# A minibinder against RNA polymerase sigma-70 factor

The target is RNA polymerase sigma-70 factor from Prolixibacteraceae, possibly a single domain of it.

Target sequence: MTIEEKILLNEIKKKNKEVFELLFDQYYPVLVKFAEGYLHDLDACEDLVQTFFISFWTGSQNMNITTSIKSYFFKSVKNLCLNQIRDLKVRDKHEIQYVESLINIEPDEKLIDPDILSFINEAVESLPIQMSEIFRQKYFQGKQVKEIASNMGISDGTVKTQLFRARAILRDKLFDLTNINFIL

Starting binder: SEWEYARRIALRLARYLADRFRRDPEAKFTRRGRALYALLQFLRILYPEIDDDEIARQMSEVMN

All structures and binding outcomes here are computational estimates, and none has been measured.

## The binder's first and third helices

Should p.Arg15Glu/p.Ile45Thr be avoided in the binder? Yes, predicted binding drops sharply, and no reliable pose emerges. Binder Arg15 has no lasting target contact, but Ile45, in helix 3, rests against the target's Phe135, Tyr139 and Arg167. A smaller, polar threonine probably suits that largely aromatic patch poorly, though the charge reversal at 15 may also matter.

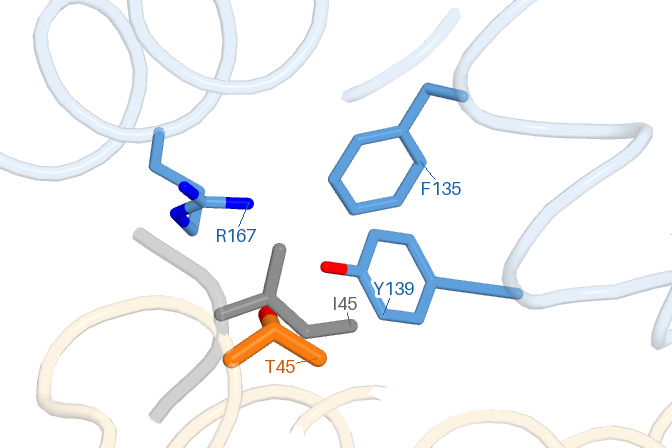
The p.Ile45Thr replacement beside target Phe135, Tyr139 and Arg167, with the old side chain gray, the new one orange and target residues blue. In every panel, a dashed line is a polar contact in that particular model; the description keeps to bonds found in a majority of the models.

How does p.Ala6Gln/p.Leu46Gln change binding? It severely erodes predicted binding, leaving the placement uncertain. In the current lead, still the starting design, Ala6 touches target Phe175, while Leu46 nestles among target Arg167, Leu170, Arg171 and Leu174. Both replacements put polar amides at nonpolar contacts, so either could be responsible.

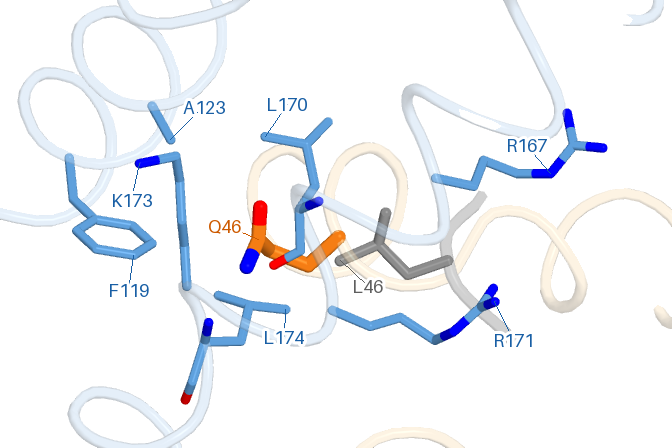
The p.Leu46Gln replacement, laid onto the earlier pose, near target Arg167, Leu170, Arg171 and Leu174.

Does the p.Arg15Met/p.Asp19Ser mutant show enhanced affinity over the current lead? No, its predicted affinity is diminished. Neither helix 1 position holds a steady contact with the target before or after, yet the binder shifts. The contacts do not explain this loss.

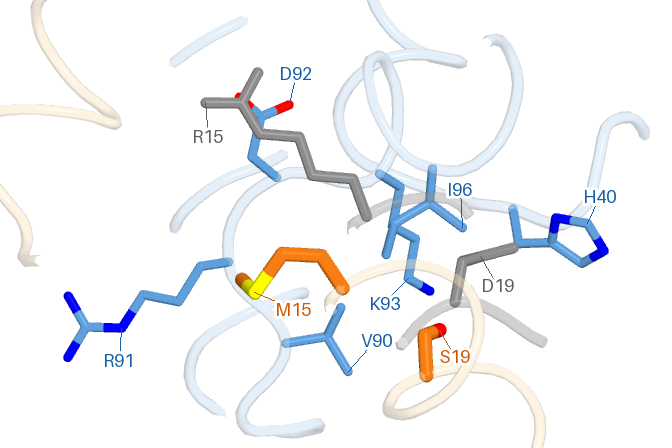
The p.Arg15Met/p.Asp19Ser replacements near target Arg91, Asp92 and Ile96, with the old binder laid onto the new pose.

Is p.Asp19Gln/p.Leu36Tyr/p.Phe42Pro one to avoid? Yes, modelled binding falls steeply, with no convincing pose. Binder Asp19 lacks a stable contact and Leu36 only grazes target Ile112 and Ile116, but Phe42 lies against target Ile120 and Leu170. Proline removes that ring and may distort helix 3, making it the likeliest of the three causes.

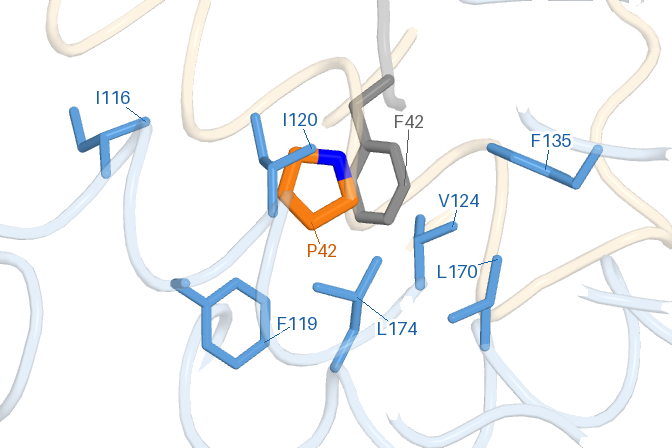
The p.Phe42Pro replacement, laid onto the earlier pose, near target Ile120 and Leu170.

What does p.Ala10Val/p.Leu13Val/p.Ala56Tyr do to binding? It weakens predicted binding. As the pose shifts, binder Val10 and Leu43 reach target Leu174. However, the shorter Val13 loses leucine's hold on target Val99 and Ile103, and Tyr56, in helix 4, loses alanine's contact with target Lys138 and Tyr139. Binder Ile9 also leaves target Tyr98, so the gains seem too small to cover the losses.

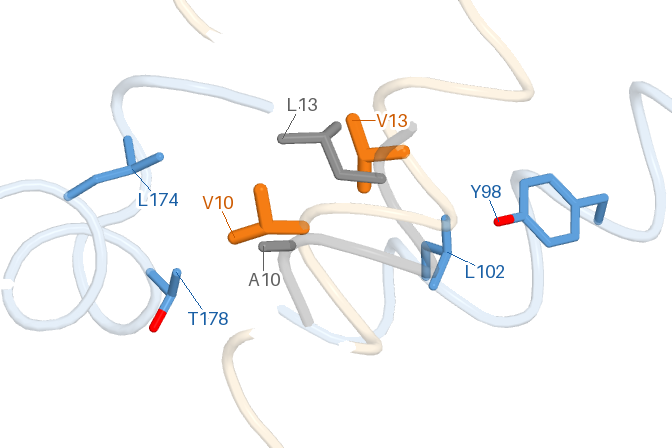
The p.Ala10Val/p.Leu13Val replacements near target Tyr98, Leu102 and Leu174, with the old binder laid onto the new pose.

Does p.Ala10Gln/p.Tyr16Trp bind more tightly than the current lead? No, it is expected to bind less well. Binder Gln10 adds packing against target Leu174 and a hydrogen bond to target Thr178, while Trp16 keeps tyrosine's partners, target Val99, Glu100 and Ile103. Nothing here accounts for the decline: extra contacts need not make a better design.

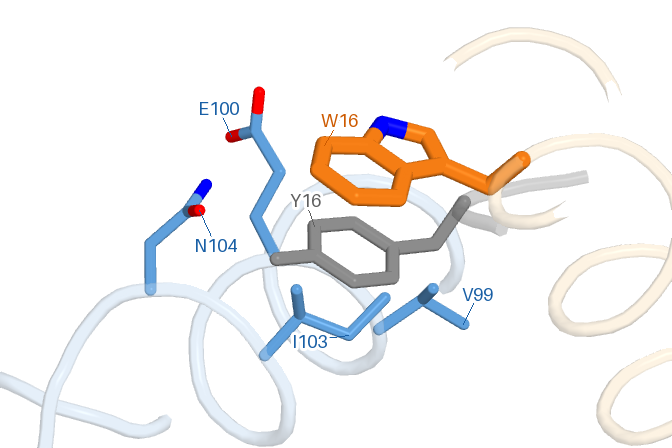
The p.Tyr16Trp replacement beside target Val99, Glu100 and Ile103, with the old binder laid onto the new pose.

Should we steer clear of p.Arg8Val/p.Tyr47His? Yes, predicted binding is far weaker, and the complex cannot be modelled with confidence. Binder Arg8 has no persistent partner, whereas Tyr47 leans on target Arg171. Histidine's smaller ring may cover arginine less well, although valine could also unsettle helix 1.

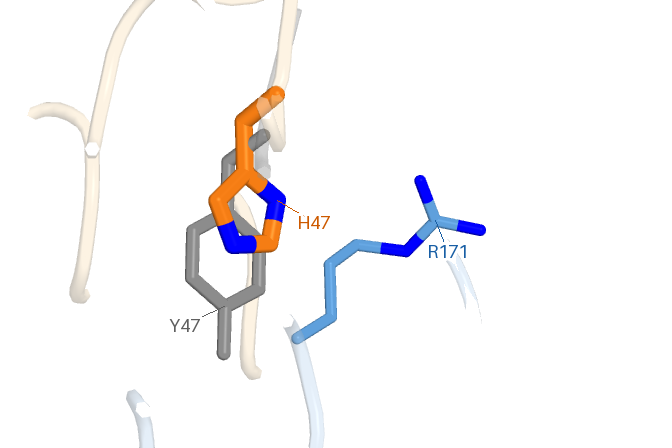
The p.Tyr47His replacement beside target Arg171.

## The target's surface around Ile116 and Ile103

How does p.Ala35His/p.Ser60Ala affect binding? It boosts predicted binding, and this mutant becomes the current lead. Binder Ala35, in helix 3, touched only target Ile116; histidine also reaches Leu117 and hydrogen-bonds to its backbone. Binder Ala60 keeps serine's contacts, including a backbone-to-backbone hydrogen bond with target Tyr139. Although binder Tyr5 leaves target Arg86, histidine's added reach plausibly explains the gain, but it is not tested alone.

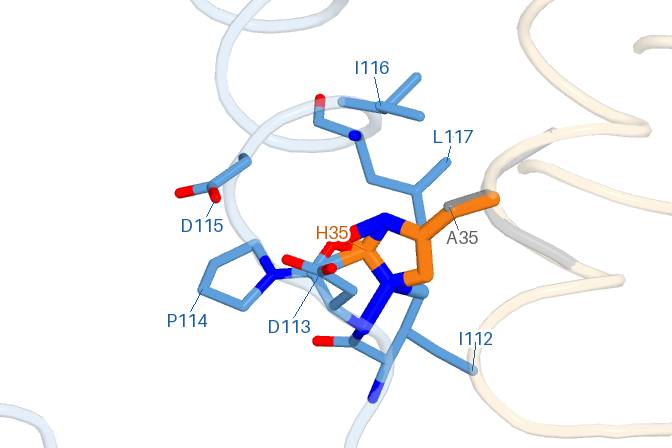
The p.Ala35His replacement beside target Ile116 and Leu117, with the old binder laid onto the new pose.

Does p.Glu2Lys/p.Arg12Tyr/p.His35Phe improve on the current lead's affinity? No, predicted affinity is greatly diminished, and no dependable pose remains. Binder Glu2 had touched target Phe175, while Arg12 had no regular partner. Phenylalanine keeps a ring at 35 but cannot form a side-chain hydrogen bond with the target's backbone. That may contribute, alongside the altered charges on helix 1.

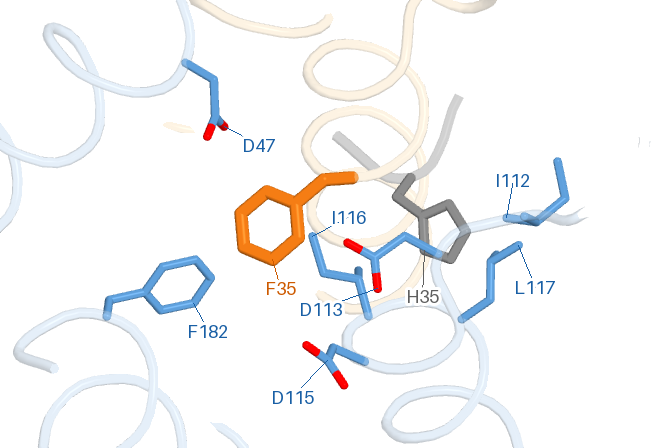
The p.His35Phe replacement, laid onto the earlier pose, near target Asp115, Ile116 and Leu117.

Should p.Tyr16Lys/p.Ile50Pro be avoided? Yes, computed binding drops a long way. Binder Tyr16 has no steady contact in the current lead, and lysine actually gains packing with target Glu100 and Ile103. Position 50, in a binder loop, finds no lasting partner as either residue. These contacts leave the loss unexplained.

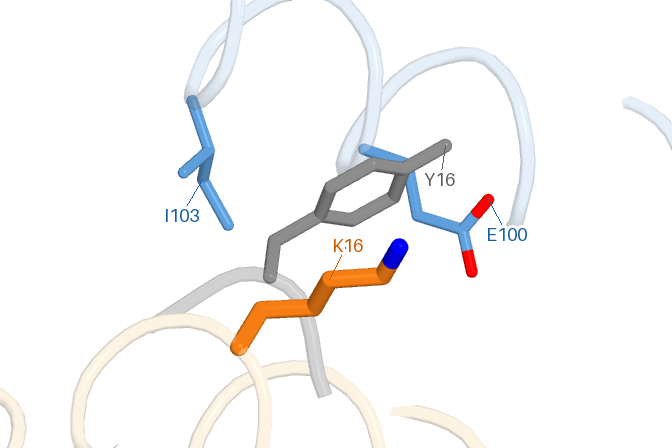
The p.Tyr16Lys replacement beside target Glu100 and Ile103, with the old binder laid onto the new pose.

What happens to binding with p.Arg34Phe/p.Pro48Val? It strengthens in the prediction, giving a new current lead. Binder Arg34 only brushed target Leu117, whereas phenylalanine settles against it, a natural hydrophobic pairing. Position 48 remains without a stable contact, though removing proline may ease the end of helix 3, so either replacement could help. Binder Tyr5 also regains target Arg86, binder Leu36 meets target Ile103, and binder Arg31 hydrogen-bonds to the backbone of target Pro114.

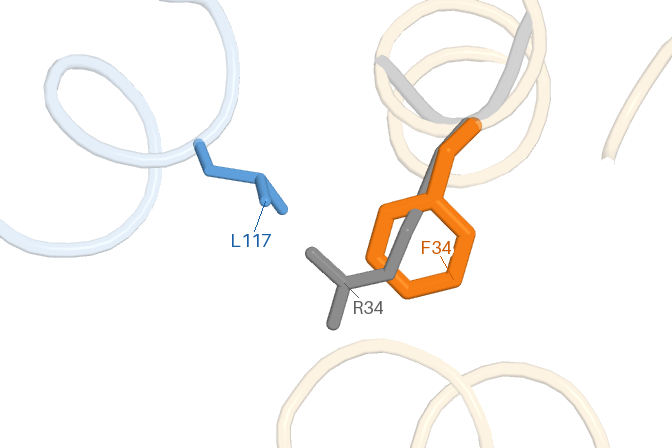
The p.Arg34Phe replacement beside target Leu117, with the old binder laid onto the new pose.

Does the p.Tyr16Trp/p.Arg31Glu/p.Ala56Leu mutant have enhanced affinity? No, its modelled affinity is much lower. Binder Arg31 formed a salt bridge with target Asp113; glutamate, probably repelled there, merely skims target Ile105. In the shifted pose, binder Trp16 loses tyrosine's contacts with target Val99, Ile103 and Asn104, and binder Leu56 leaves target Lys138 and Tyr139. All three sites suffer, so the blame cannot be assigned to one.

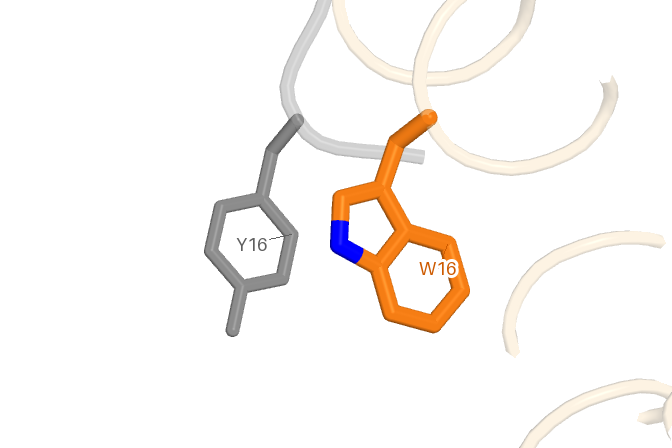
The p.Tyr16Trp replacement, with the old binder laid onto the new pose and no target residue close enough to draw.

## The target's Tyr139 and Phe175 patches

Is p.Ala10Lys/p.Ile50Pro/p.Met59Phe best avoided? Yes, predicted binding falls heavily. Binder Pro50 gains packing with target Arg167 and a backbone hydrogen bond to target Tyr139. Binder Phe59, in helix 4, keeps methionine's contacts with target Tyr139 and Phe140 but loses Ile120. Lys10, like the alanine before it, has no firm partner, yet the pose shifts and binder Arg8 loses its salt bridge to target Glu95. Perhaps the long, charged lysine displaces helix 1.

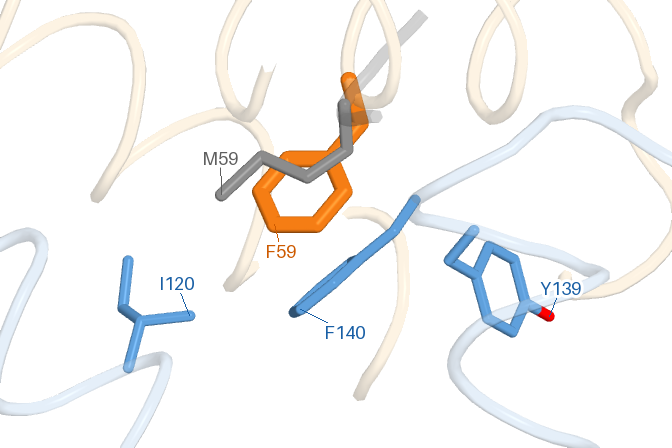
The p.Met59Phe replacement with target Ile120, Tyr139 and Phe140, the old binder laid onto the new pose.

How does p.Ala6Val/p.Ile50Pro/p.Met59Phe alter binding? It greatly erodes predicted binding. Binder Pro50 and Phe59 make the same contacts as in the previous mutant, and the pose again moves. Binder position 6 trades target Phe175 for Ile180, while binder Glu2, Trp3 and Tyr5 each lose a contact. Branched valine may be too bulky for alanine's place.

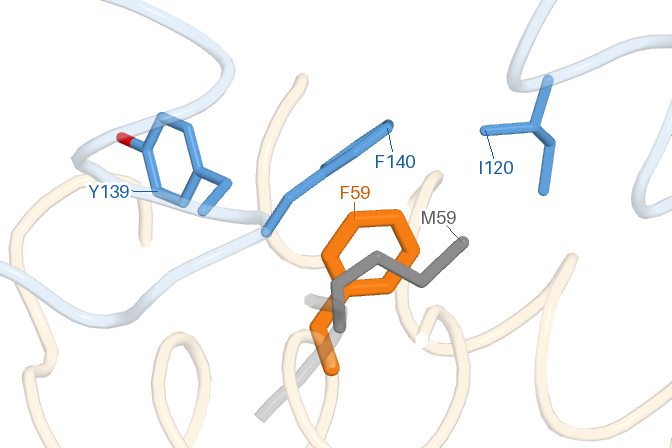
The p.Met59Phe replacement near target Ile120, Tyr139 and Phe140, with the old binder laid onto the new pose.

Does p.Trp3Arg/p.His35Ser/p.Ala56Ser raise affinity above the current lead's? No, the expected affinity is far lower. Binder Arg3 loses tryptophan's contacts with target Asp172 and Phe175. Binder Ser35 retains only target Ile116, giving up Asp115, Leu117 and histidine's hydrogen bonds, and binder Ser56 leaves target Lys138 and Tyr139. The pose shifts, probably because several separate footholds weaken together.

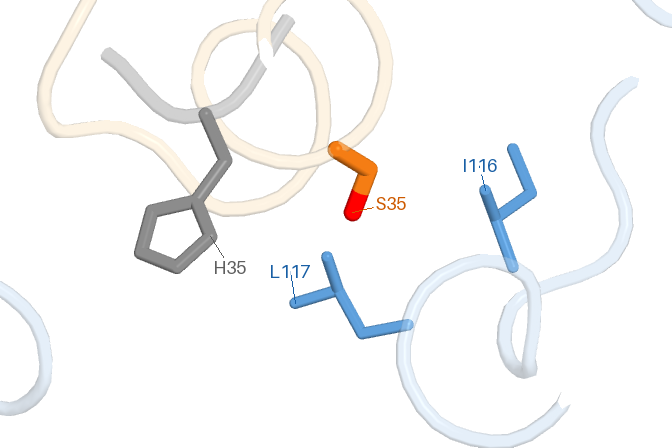
The p.His35Ser replacement near target Ile116 and Leu117, with the old binder laid onto the new pose.

Should p.Phe29Asn/p.Ile50Pro/p.Met59Phe be avoided? No, it boosts predicted binding and becomes the current lead. Binder position 29, in helix 2, has no steady contact before or after. Pro50 again engages target Tyr139 and Arg167, and this time Phe59 keeps all of methionine's partners, target Ile120, Tyr139 and Phe140. Binder Ile9, Ala10 and Tyr47 take over target Phe175 from Glu2 and Trp3, although binder His35 loses its hydrogen bond to target Leu117.

The Pro50/Phe59 pair thus appears in both weaker and stronger mutants, so the accompanying replacement matters. Keeping alanine at 6 and 10 may let helix 1 seat properly, or Asn29 may help indirectly.

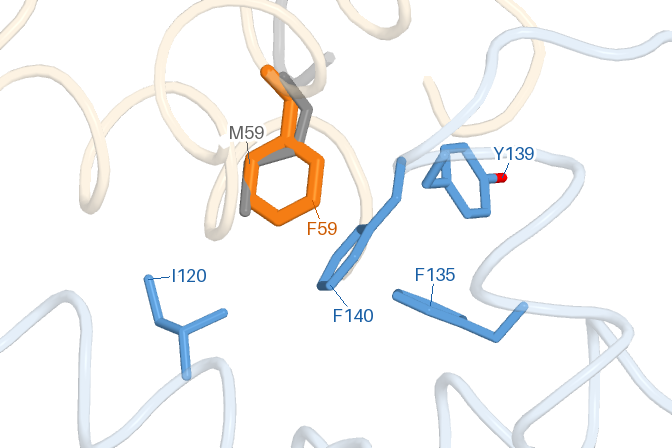
The p.Met59Phe replacement among target Ile120, Phe135, Tyr139 and Phe140.

## The whole interface

The best design overall carries p.Phe29Asn/p.Arg34Phe/p.Ala35His/p.Pro48Val/p.Ile50Pro/p.Met59Phe/p.Ser60Ala. It is predicted to bind far better than the start, with a confidently modelled interface.

Final binder: SEWEYARRIALRLARYLADRFRRDPEAKNTRRGFHLYALLQFLRILYVEPDDDEIARQFAEVMN

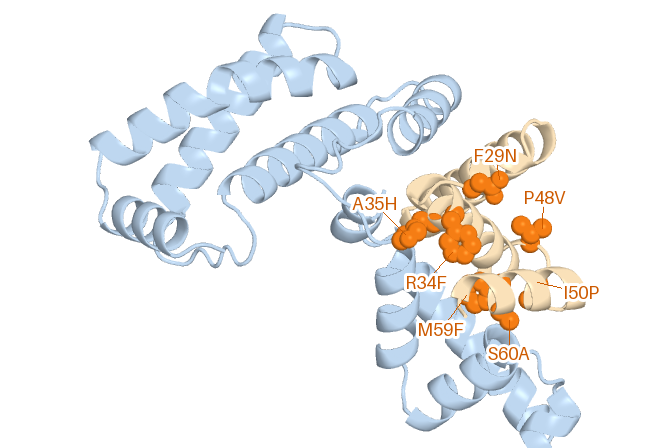
The final complex, with the target pale blue, the binder pale orange and side chains that differ from the start as orange spheres.

What does this target want from a binder? Since replacements always came in groups, each preference is an inference. On binder helix 1, the predictions favor small alanines at 6 and 10 against target Phe175, with Ile9, Leu13 and Tyr16 covering the hydrophobic surface around target Val99 and Ile103. Binder Arg8 and Arg12 supply positive charge for target Glu95.

On binder helix 3, they favor Arg31 and Arg32 opposite target Asp113 and Glu106, a hydrophobic ring at 34 against target Leu117, and a hydrogen-bonding histidine at 35 beside target Ile116. Large, mostly nonpolar side chains at binder 42, 45, 46 and 47 cover target Ile120, Tyr139, Leu170 and Arg171. Binder Pro50, Ala56, Phe59 and Ala60 gather around target Tyr139 and Phe140.

The predictions disfavor mutants with polar residues at binder 45 or 46, proline at 42, negative charge at 31, phenylalanine or serine at 35, or anything tried in place of alanine at 6, 10 or 56.